Mutating a minibinder against a Paenibacillus FUR family transcriptional regulator

The surface this binder covers lies mostly on the N-terminal helices of the target, a FUR family transcriptional regulator from Paenibacillus, and extends onto nearby loops. It mixes methionine, leucine and phenylalanine with polar and charged side chains. The 89-residue minibinder meets it with helices 1 and 3.

Target sequence: MTILLKDASQAMVRSGTRMTAQRQLILEYLFEKLSHPSAEEIHKAIYKDYPKVVSITTIYNNLRTLKELGLVREFYLLNSGVARYDIRLGHHHHLVCGECGRIEDWLGPAPSPVQPGAPLGDHGFLPESFTMEIRGTCQSCANSGGKAQPRAV

Starting binder sequence: DYWEYVLKDRMEHFAMKVLLIFFRALNSGDAKAFKKELKKAEASFNSELANLAKSLTPEQKKEMAKRVKKFGKEMKELIKEFLEEIKKQ

A model of the two together, with the target as the first chain:
Amino acid sequence: MTILLKDASQAMVRSGTRMTAQRQLILEYLFEKLSHPSAEEIHKAIYKDYPKVVSITTIYNNLRTLKELGLVREFYLLNSGVARYDIRLGHHHHLVCGECGRIEDWLGPAPSPVQPGAPLGDHGFLPESFTMEIRGTCQSCANSGGKAQPRAV
Amino acid sequence: DYWEYVLKDRMEHFAMKVLLIFFRALNSGDAKAFKKELKKAEASFNSELANLAKSLTPEQKKEMAKRVKKFGKEMKELIKEFLEEIKKQ
């Protein structure tokens, strides 16, 4: 964990790549204000608070740089063409609420027999990693029975 | 156990917060601001640990304390390196 953060910080300092104010703002929204957003969602959220400070093109360019630095992960939900971004750098799985579209990280153990480095049963394939998307109903939606804000998938 | 995953998540969250505080301070060259914001993040993290500990058995608290101590040593070294880098600005 801290080794990954140390490597990212050192790579940024040593390469001469500087953290611009716009790039810092994007990271802060990813970490503190948004959950698994698309680039358009990031733009909308920043524009609401700071009109005209950051263009959608600037957001795409900075997300590419942050991904290259290892500070942001890009992913897609199943059957979605919309890229989403996550500041959590470790491998993890997602819970997707079918009612409100909320995306959460699964914190617990992977509910899967797949063991990295061990052959898959009789098949013999040697898995190195896997990712799961678990779809269902979040506790908020299950408890309230009320409407939630739809989210683009 | 579930508390172990919660502890890991809170440790990762704290480490990321420290990194973001470092980047902001690096841009300004302001080591005093880094220390101020770090103190706030540490207080919030310690509060979260105290809340987590309320639901634990004495045996689990002992294991949690061991893991937190190890994490604290790792974070101390990282923070020292961050301060040195900020002062170079």

Every structure and binding verdict here comes from computation, and none has been measured. Each candidate is built on, and compared with, the best design so far, called the parent. Mutations are always in the binder.

1. Here's the takeaway for Phe23→Gly: predicted binding improves. In the parent, this helix 1 phenylalanine rests against target Met12, Met19 and Leu71, whereas glycine only grazes Met12, Met19 and Gln24. Its neighbours take over: binder Phe22 and Leu26 now reach target Met12, and binder Leu19 reaches target Leu5. Removing the ring plausibly lets the helix settle closer, outweighing a lost salt bridge between binder Glu12 and target Arg88. This candidate becomes the parent.

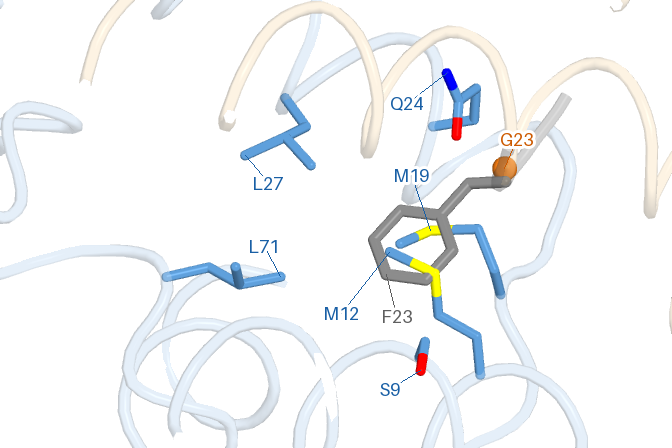
Phe23→Gly beside target Met12, Met19, Gln24 and Leu71, with the old side chain gray, the new one orange and target residues blue. Each close-up shows one of several predicted models, with close polar atoms joined by dashes; only those that persist from model to model count as bonds in the text.

2. Arg24→Ile + Phe82→Tyr + Glu85→Val greatly weakens predicted binding. Binder Arg24 trades its salt bridge with target Glu28 for isoleucine packing against target Met19 and Gln24. On helix 3, Tyr82 still meets target Ser9, but Val85 hardly reaches target Val13. Binder Leu20 also loses its backbone hydrogen bond to target Gln24. The lost polar interactions are reasonable suspects, though the mutations are not separated. The parent stays.

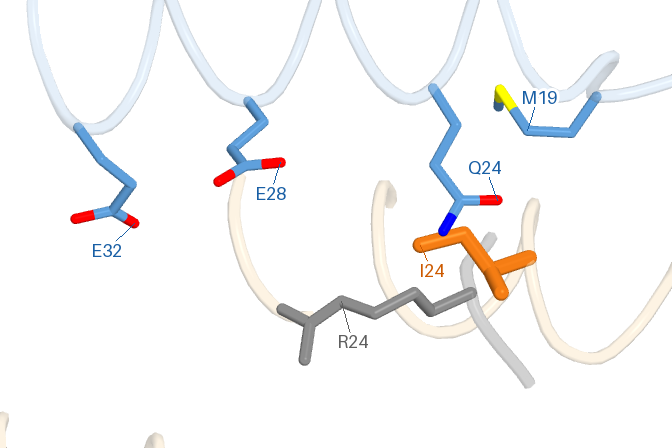
Arg24→Ile with target Met19, Gln24 and Glu28.

3. Under Leu26→Met + Phe82→Asn + Glu85→Phe, modelled affinity goes down sharply. Binder Leu26 sits against target Met12 and Val13, while the more flexible methionine only brushes Met12 and Thr17. Binder Asn82 hydrogen bonds to target Ser9 in place of ring packing, and Phe85 keeps the contact with target Val13. The new hydrogen bond may be poor compensation for the nonpolar contact given up. None of these is kept.

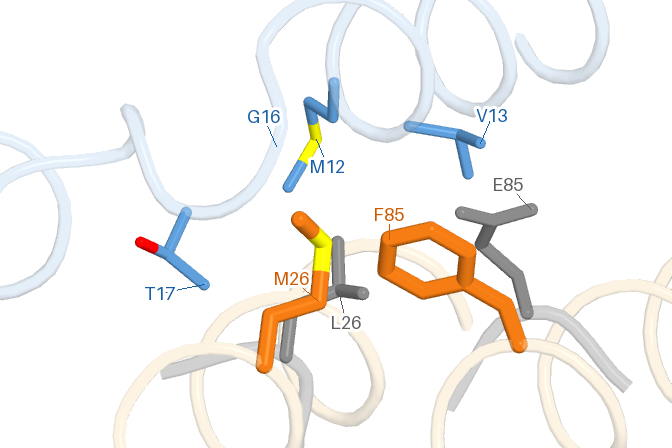
Leu26→Met and Glu85→Phe near target Met12, Val13 and Thr17.

4. The Asp9→Ala variant's predicted grip on the target is looser than the parent's. On helix 1, Asp9 forms a salt bridge with target Arg88 and leans on target Leu107. Alanine has no charge and scarcely reaches the leucine. A close approach of like charges, binder Arg10 and target Arg88, also disappears without rescuing the candidate. This lone mutation suggests that the aspartate's charge and reach are useful, and Asp9 stays.

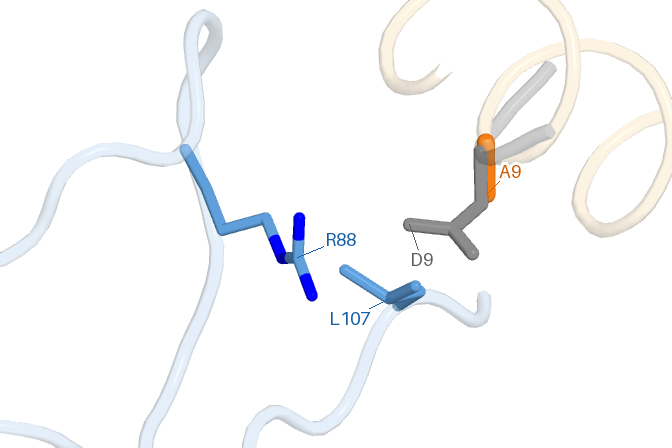
Asp9→Ala with target Arg88 and Leu107.

5. Were the binder to take on Leu19→Ser + Phe22→Leu + Glu81→Asp, the expected result would be a large loss of binding. The candidate cannot be placed reliably on the target, so only the old contacts are informative. Binder Leu19 lies among target Leu5, Ser9, Met12 and Leu71, and binder Phe22 covers Ser9 and Met12, while Glu81 just skims target Lys6. A small polar serine and a smaller neighbour probably leave this largely hydrophobic patch underfilled. The parent stands.

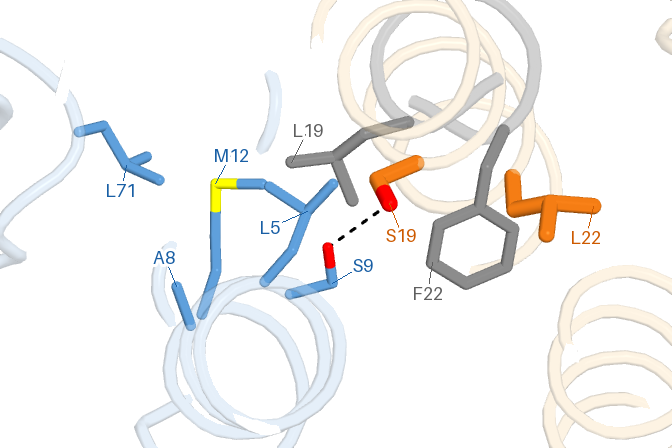
Leu19→Ser and Phe22→Leu with target Leu5, Ser9, Met12 and Leu71.

6. The takeaway for Tyr5→Trp + Glu74→Asp + Glu81→Asp is that computed binding deteriorates badly. Binder Tyr5 lies along the target loop of Leu107, Gly108 and Pro109, and tryptophan lets go of Leu107. On helix 3, the shorter Asp74 touches target Thr2 without the hydrogen bond that glutamate makes, and position 81 remains marginal against target Lys6. Either the poorer loop fit or the missing hydrogen bond could contribute. The candidate is dropped.

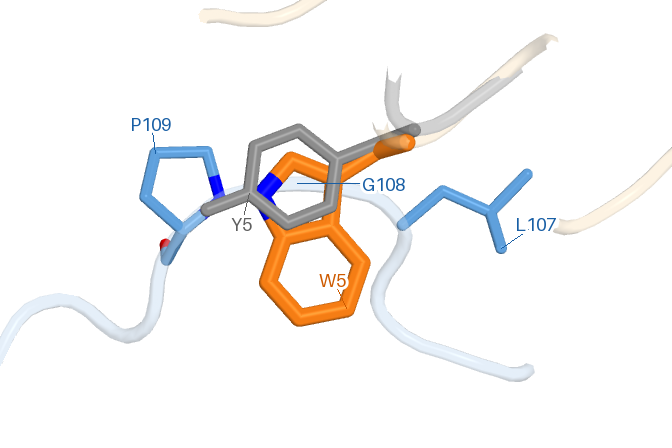
Tyr5→Trp against target Leu107, Gly108 and Pro109.

7. Met16→Trp + Leu19→Val + Glu74→Arg is predicted to weaken binding severely. Binder Met16 fits among target Phe31, Leu71, Ile87 and Leu89; the rigid tryptophan picks up target Ala8 but loses Leu71 and Ile87. Binder Val19 falls short of target Ser9 and Leu71, and Arg74 gives up the hydrogen bond to target Thr2. Positions 16 and 19 both remain hydrophobic, so shape and reach may be what is lacking. The parent is retained.

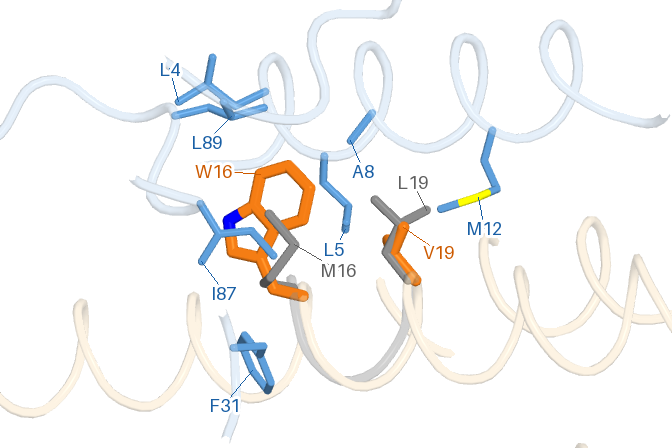
Met16→Trp and Leu19→Val among target Leu5, Ala8, Met12, Phe31, Ile87 and Leu89.

8. With Tyr5→Asn + Lys17→Thr + Glu81→Asn, predicted affinity goes down. Binder Asn5 hydrogen bonds to the backbone of target Leu107, replacing the ring's broad contact with that loop. Thr17 still meets target Phe31 but lacks the salt bridge to target Glu32, and Asn81 has no stable partner. Binder Met16 also slips off target Ile87 and Leu89. Gains elsewhere, including a hydrogen bond from binder Glu12 to the backbone of target Gly90, apparently do not cover the losses. Nothing carries forward.

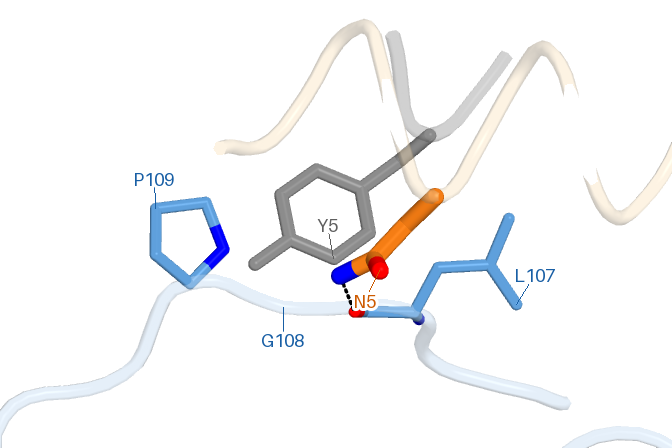
Tyr5→Asn beside target Leu107, Gly108 and Pro109.

9. The Tyr5→Phe + Lys17→Met + Glu74→Asn variant's modelled grip is far looser than before, and no trustworthy bound arrangement emerges. In the parent, these positions supply packing on the target's Leu107 loop, contact with target Phe31 and Glu32, and a hydrogen bond to target Thr2. The mutations remove a hydroxyl and two charges, but without new contacts to inspect, the size of the drop is unexplained. The parent is unchanged.

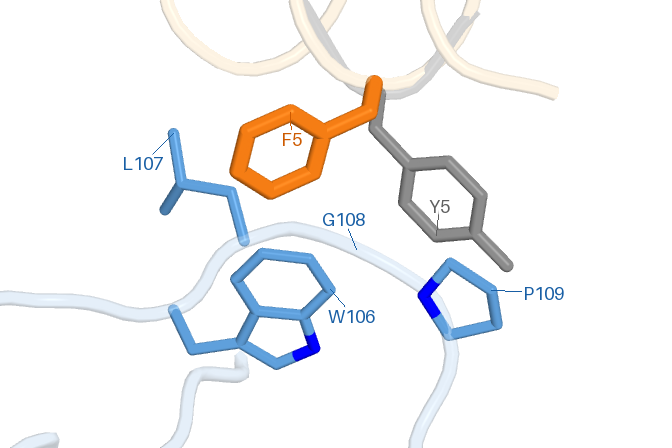
Tyr5→Phe laid onto the parent's pose, with target Trp106, Leu107, Gly108 and Pro109.

10. Adopting Tyr5→Trp + Glu12→Asp would bring a large predicted loss of binding. This time binder Trp5 contacts target His91 and Leu107, leaving Gly108 and Pro109. Asp12 touches target Met1, as glutamate does. Further along the helix, binder Met16 loses target Ile87 and binder Leu26 loses target Met12. In both candidates carrying it, tryptophan covers only part of the tyrosine's footprint, which hints at a poor fit, although neither isolates it. Both mutations are discarded.

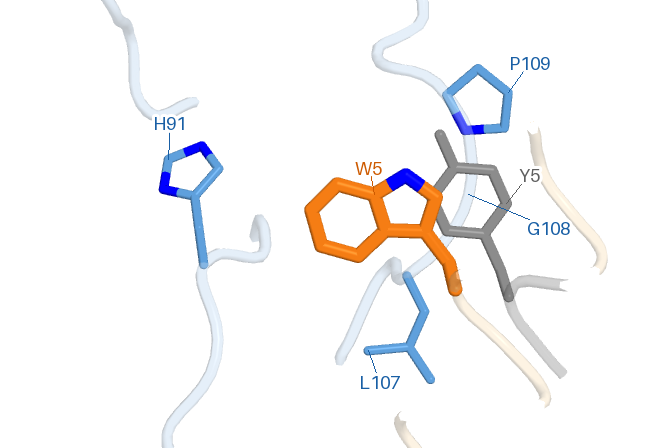
Tyr5→Trp with target His91, Leu107, Gly108 and Pro109.

11. Here's the takeaway for Asp9→Glu: predicted binding deteriorates. Glutamate preserves the salt bridge with target Arg88 and the packing against target Leu107, and the binder even gains contacts elsewhere, such as Met75 with target Leu5. The contacts don't account for the result. The longer side chain may be costlier to hold in place, and charge alone seems insufficient. Asp9 remains.

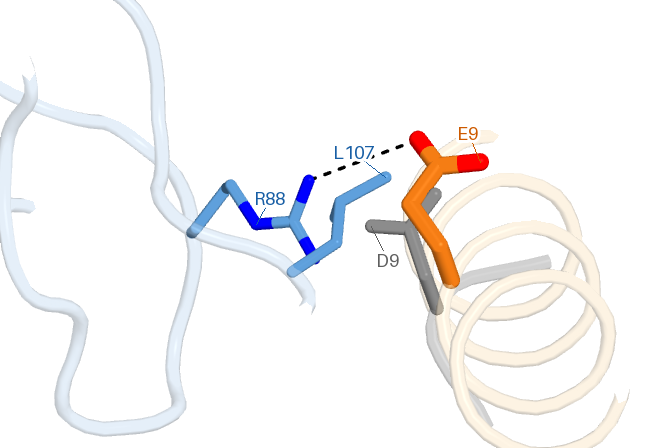
Asp9→Glu next to target Arg88 and Leu107.

12. Leu26→Ile weakens computed binding. Leucine reaches target Met12 and Val13, but its isomer makes no lasting contact with the target. Binder Leu19 also exchanges target Leu5 and Ser9 for Met19, and binder Met16 loses target Leu89. Isoleucine branches closer to the backbone, so it probably puts its bulk where this patch cannot use it. Leu26 is kept.

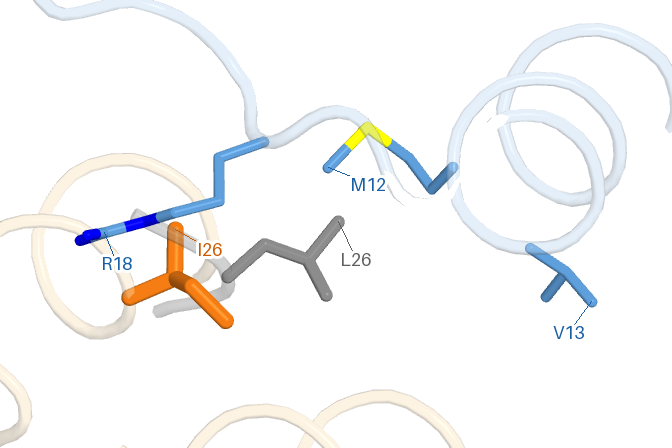
Leu26→Ile near target Met12, Val13 and Arg18.

13. Under Lys17→Leu + Leu19→Phe + Asn27→Ile, predicted affinity goes up. Binder Leu17 stays against target Phe31 while giving up the salt bridge to target Glu32. Phe19 brings a larger side chain to the same target residues, Leu5, Ser9, Met12 and Leu71. Ile27 packs against target Met19 and Gln24, which the parent's asparagine only grazes. Helix 3 also adds contact with target Thr2 and Lys6. Fuller nonpolar packing is a likely explanation, but the credit belongs to the set, which becomes the new parent.

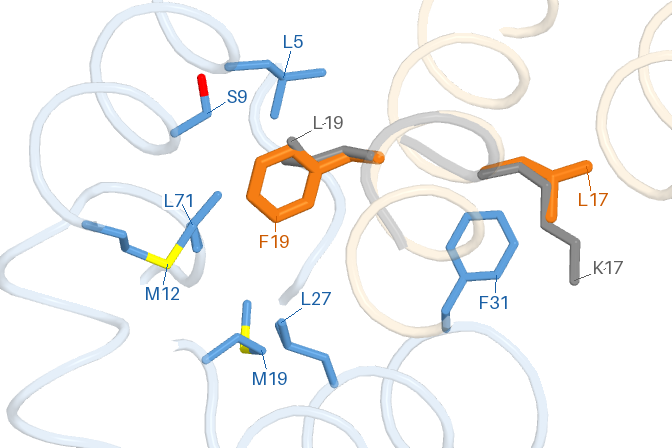
Leu19→Phe and Lys17→Leu with target Leu5, Ser9, Met12, Phe31 and Leu71.

14. The Asp9→Leu + Leu17→Ile variant's expected grip is much looser than the parent's, and its position on the target is uncertain. Leucine cannot reproduce the salt bridge from binder Asp9 to target Arg88, and isoleucine alters the shape offered to target Phe31. Trouble at position 9 would agree with the alanine and glutamate results, though position 17 may share the blame. The parent holds.

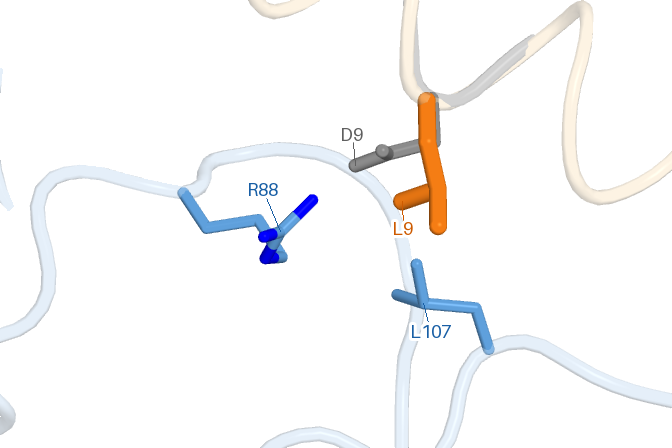
Asp9→Leu laid onto the parent's pose, with target Arg88 and Leu107.

15. Were the binder to take on Tyr5→Phe + Leu20→Thr, the predicted result would be a loss of binding. Binder Phe5 keeps the tyrosine's loop contacts. Thr20 retains both the backbone hydrogen bond to target Gln24 and the packing against target Leu27 and Phe31. The contacts therefore offer no clear cause. A smaller, more polar residue may suit that greasy spot less well, or the tyrosine hydroxyl may matter. Neither mutation is adopted.

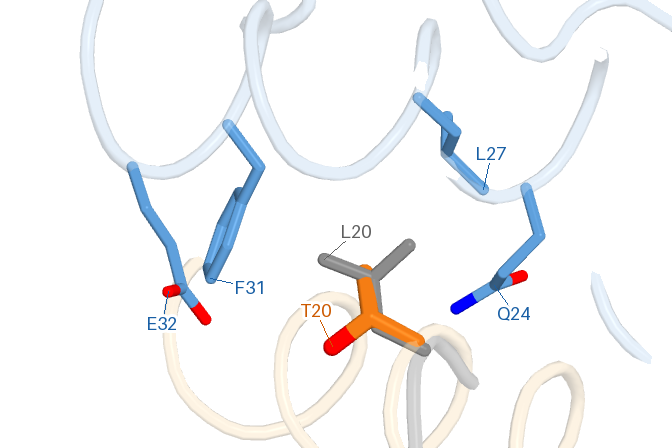
Leu20→Thr with target Gln24, Leu27 and Phe31.

16. The takeaway for Leu20→Ile + Ile27→Leu is that modelled binding improves. Binder Ile20 keeps the backbone hydrogen bond to target Gln24 and still rests on target Leu27 and Phe31. The binder's new Leu27 holds target Met19 and Gln24 and adds Thr20, while binder Ala15 regains target Met1. Both swaps are between isomers, so the gain probably comes from shape, though it cannot be assigned to either one. Both are carried forward.

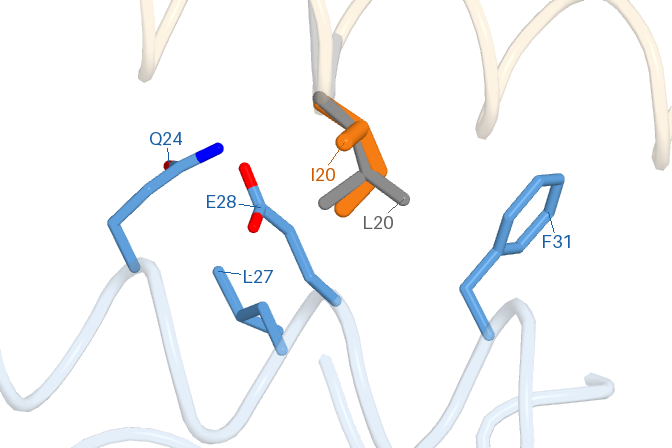
Leu20→Ile beside target Gln24, Leu27, Glu28 and Phe31.

Candidate 16 is the best design overall, with a confidently modelled interface and far better predicted binding than the start. Its net mutations are Lys17→Leu + Leu19→Phe + Leu20→Ile + Phe23→Gly + Asn27→Leu, all on helix 1.

Final binder sequence: DYWEYVLKDRMEHFAMLVFIIFGRALLSGDAKAFKKELKKAEASFNSELANLAKSLTPEQKKEMAKRVKKFGKEMKELIKEFLEEIKKQ

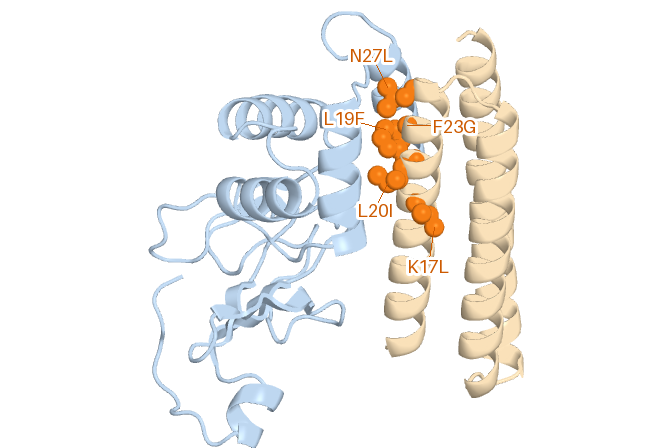
The whole final complex, target pale blue and binder pale orange, with side chains that differ from the start as orange spheres.

For this target, the predictions favor a closely fitted, nonpolar face on binder helix 1. Binder Met16, Leu17 and Ile20 gather around target Phe31, and Phe19 fills the patch formed by target Leu5, Ala8, Ser9, Met12 and Leu71. Binder Phe22 and Leu26 cover target Ser9 and Val13, and a leucine at 27 meets the target's Met19 loop. Amid these, position 23 does better as glycine than as phenylalanine.

Around that core, the favored design keeps Tyr5 on the target's Leu107 loop and Asp9 paired with target Arg88. It also has salt bridges from binder Arg24 to target Glu28 and from binder Glu81 to target Lys6, with Leu78, Phe82 and Glu85 adding support from helix 3.

The clearest things to avoid, each tested alone, are alanine or glutamate at binder position 9 and isoleucine at 26. Combined mutations argue more tentatively against replacing Tyr5, Arg24 or Glu74, putting tryptophan at 16, or placing smaller side chains at 19 and 20.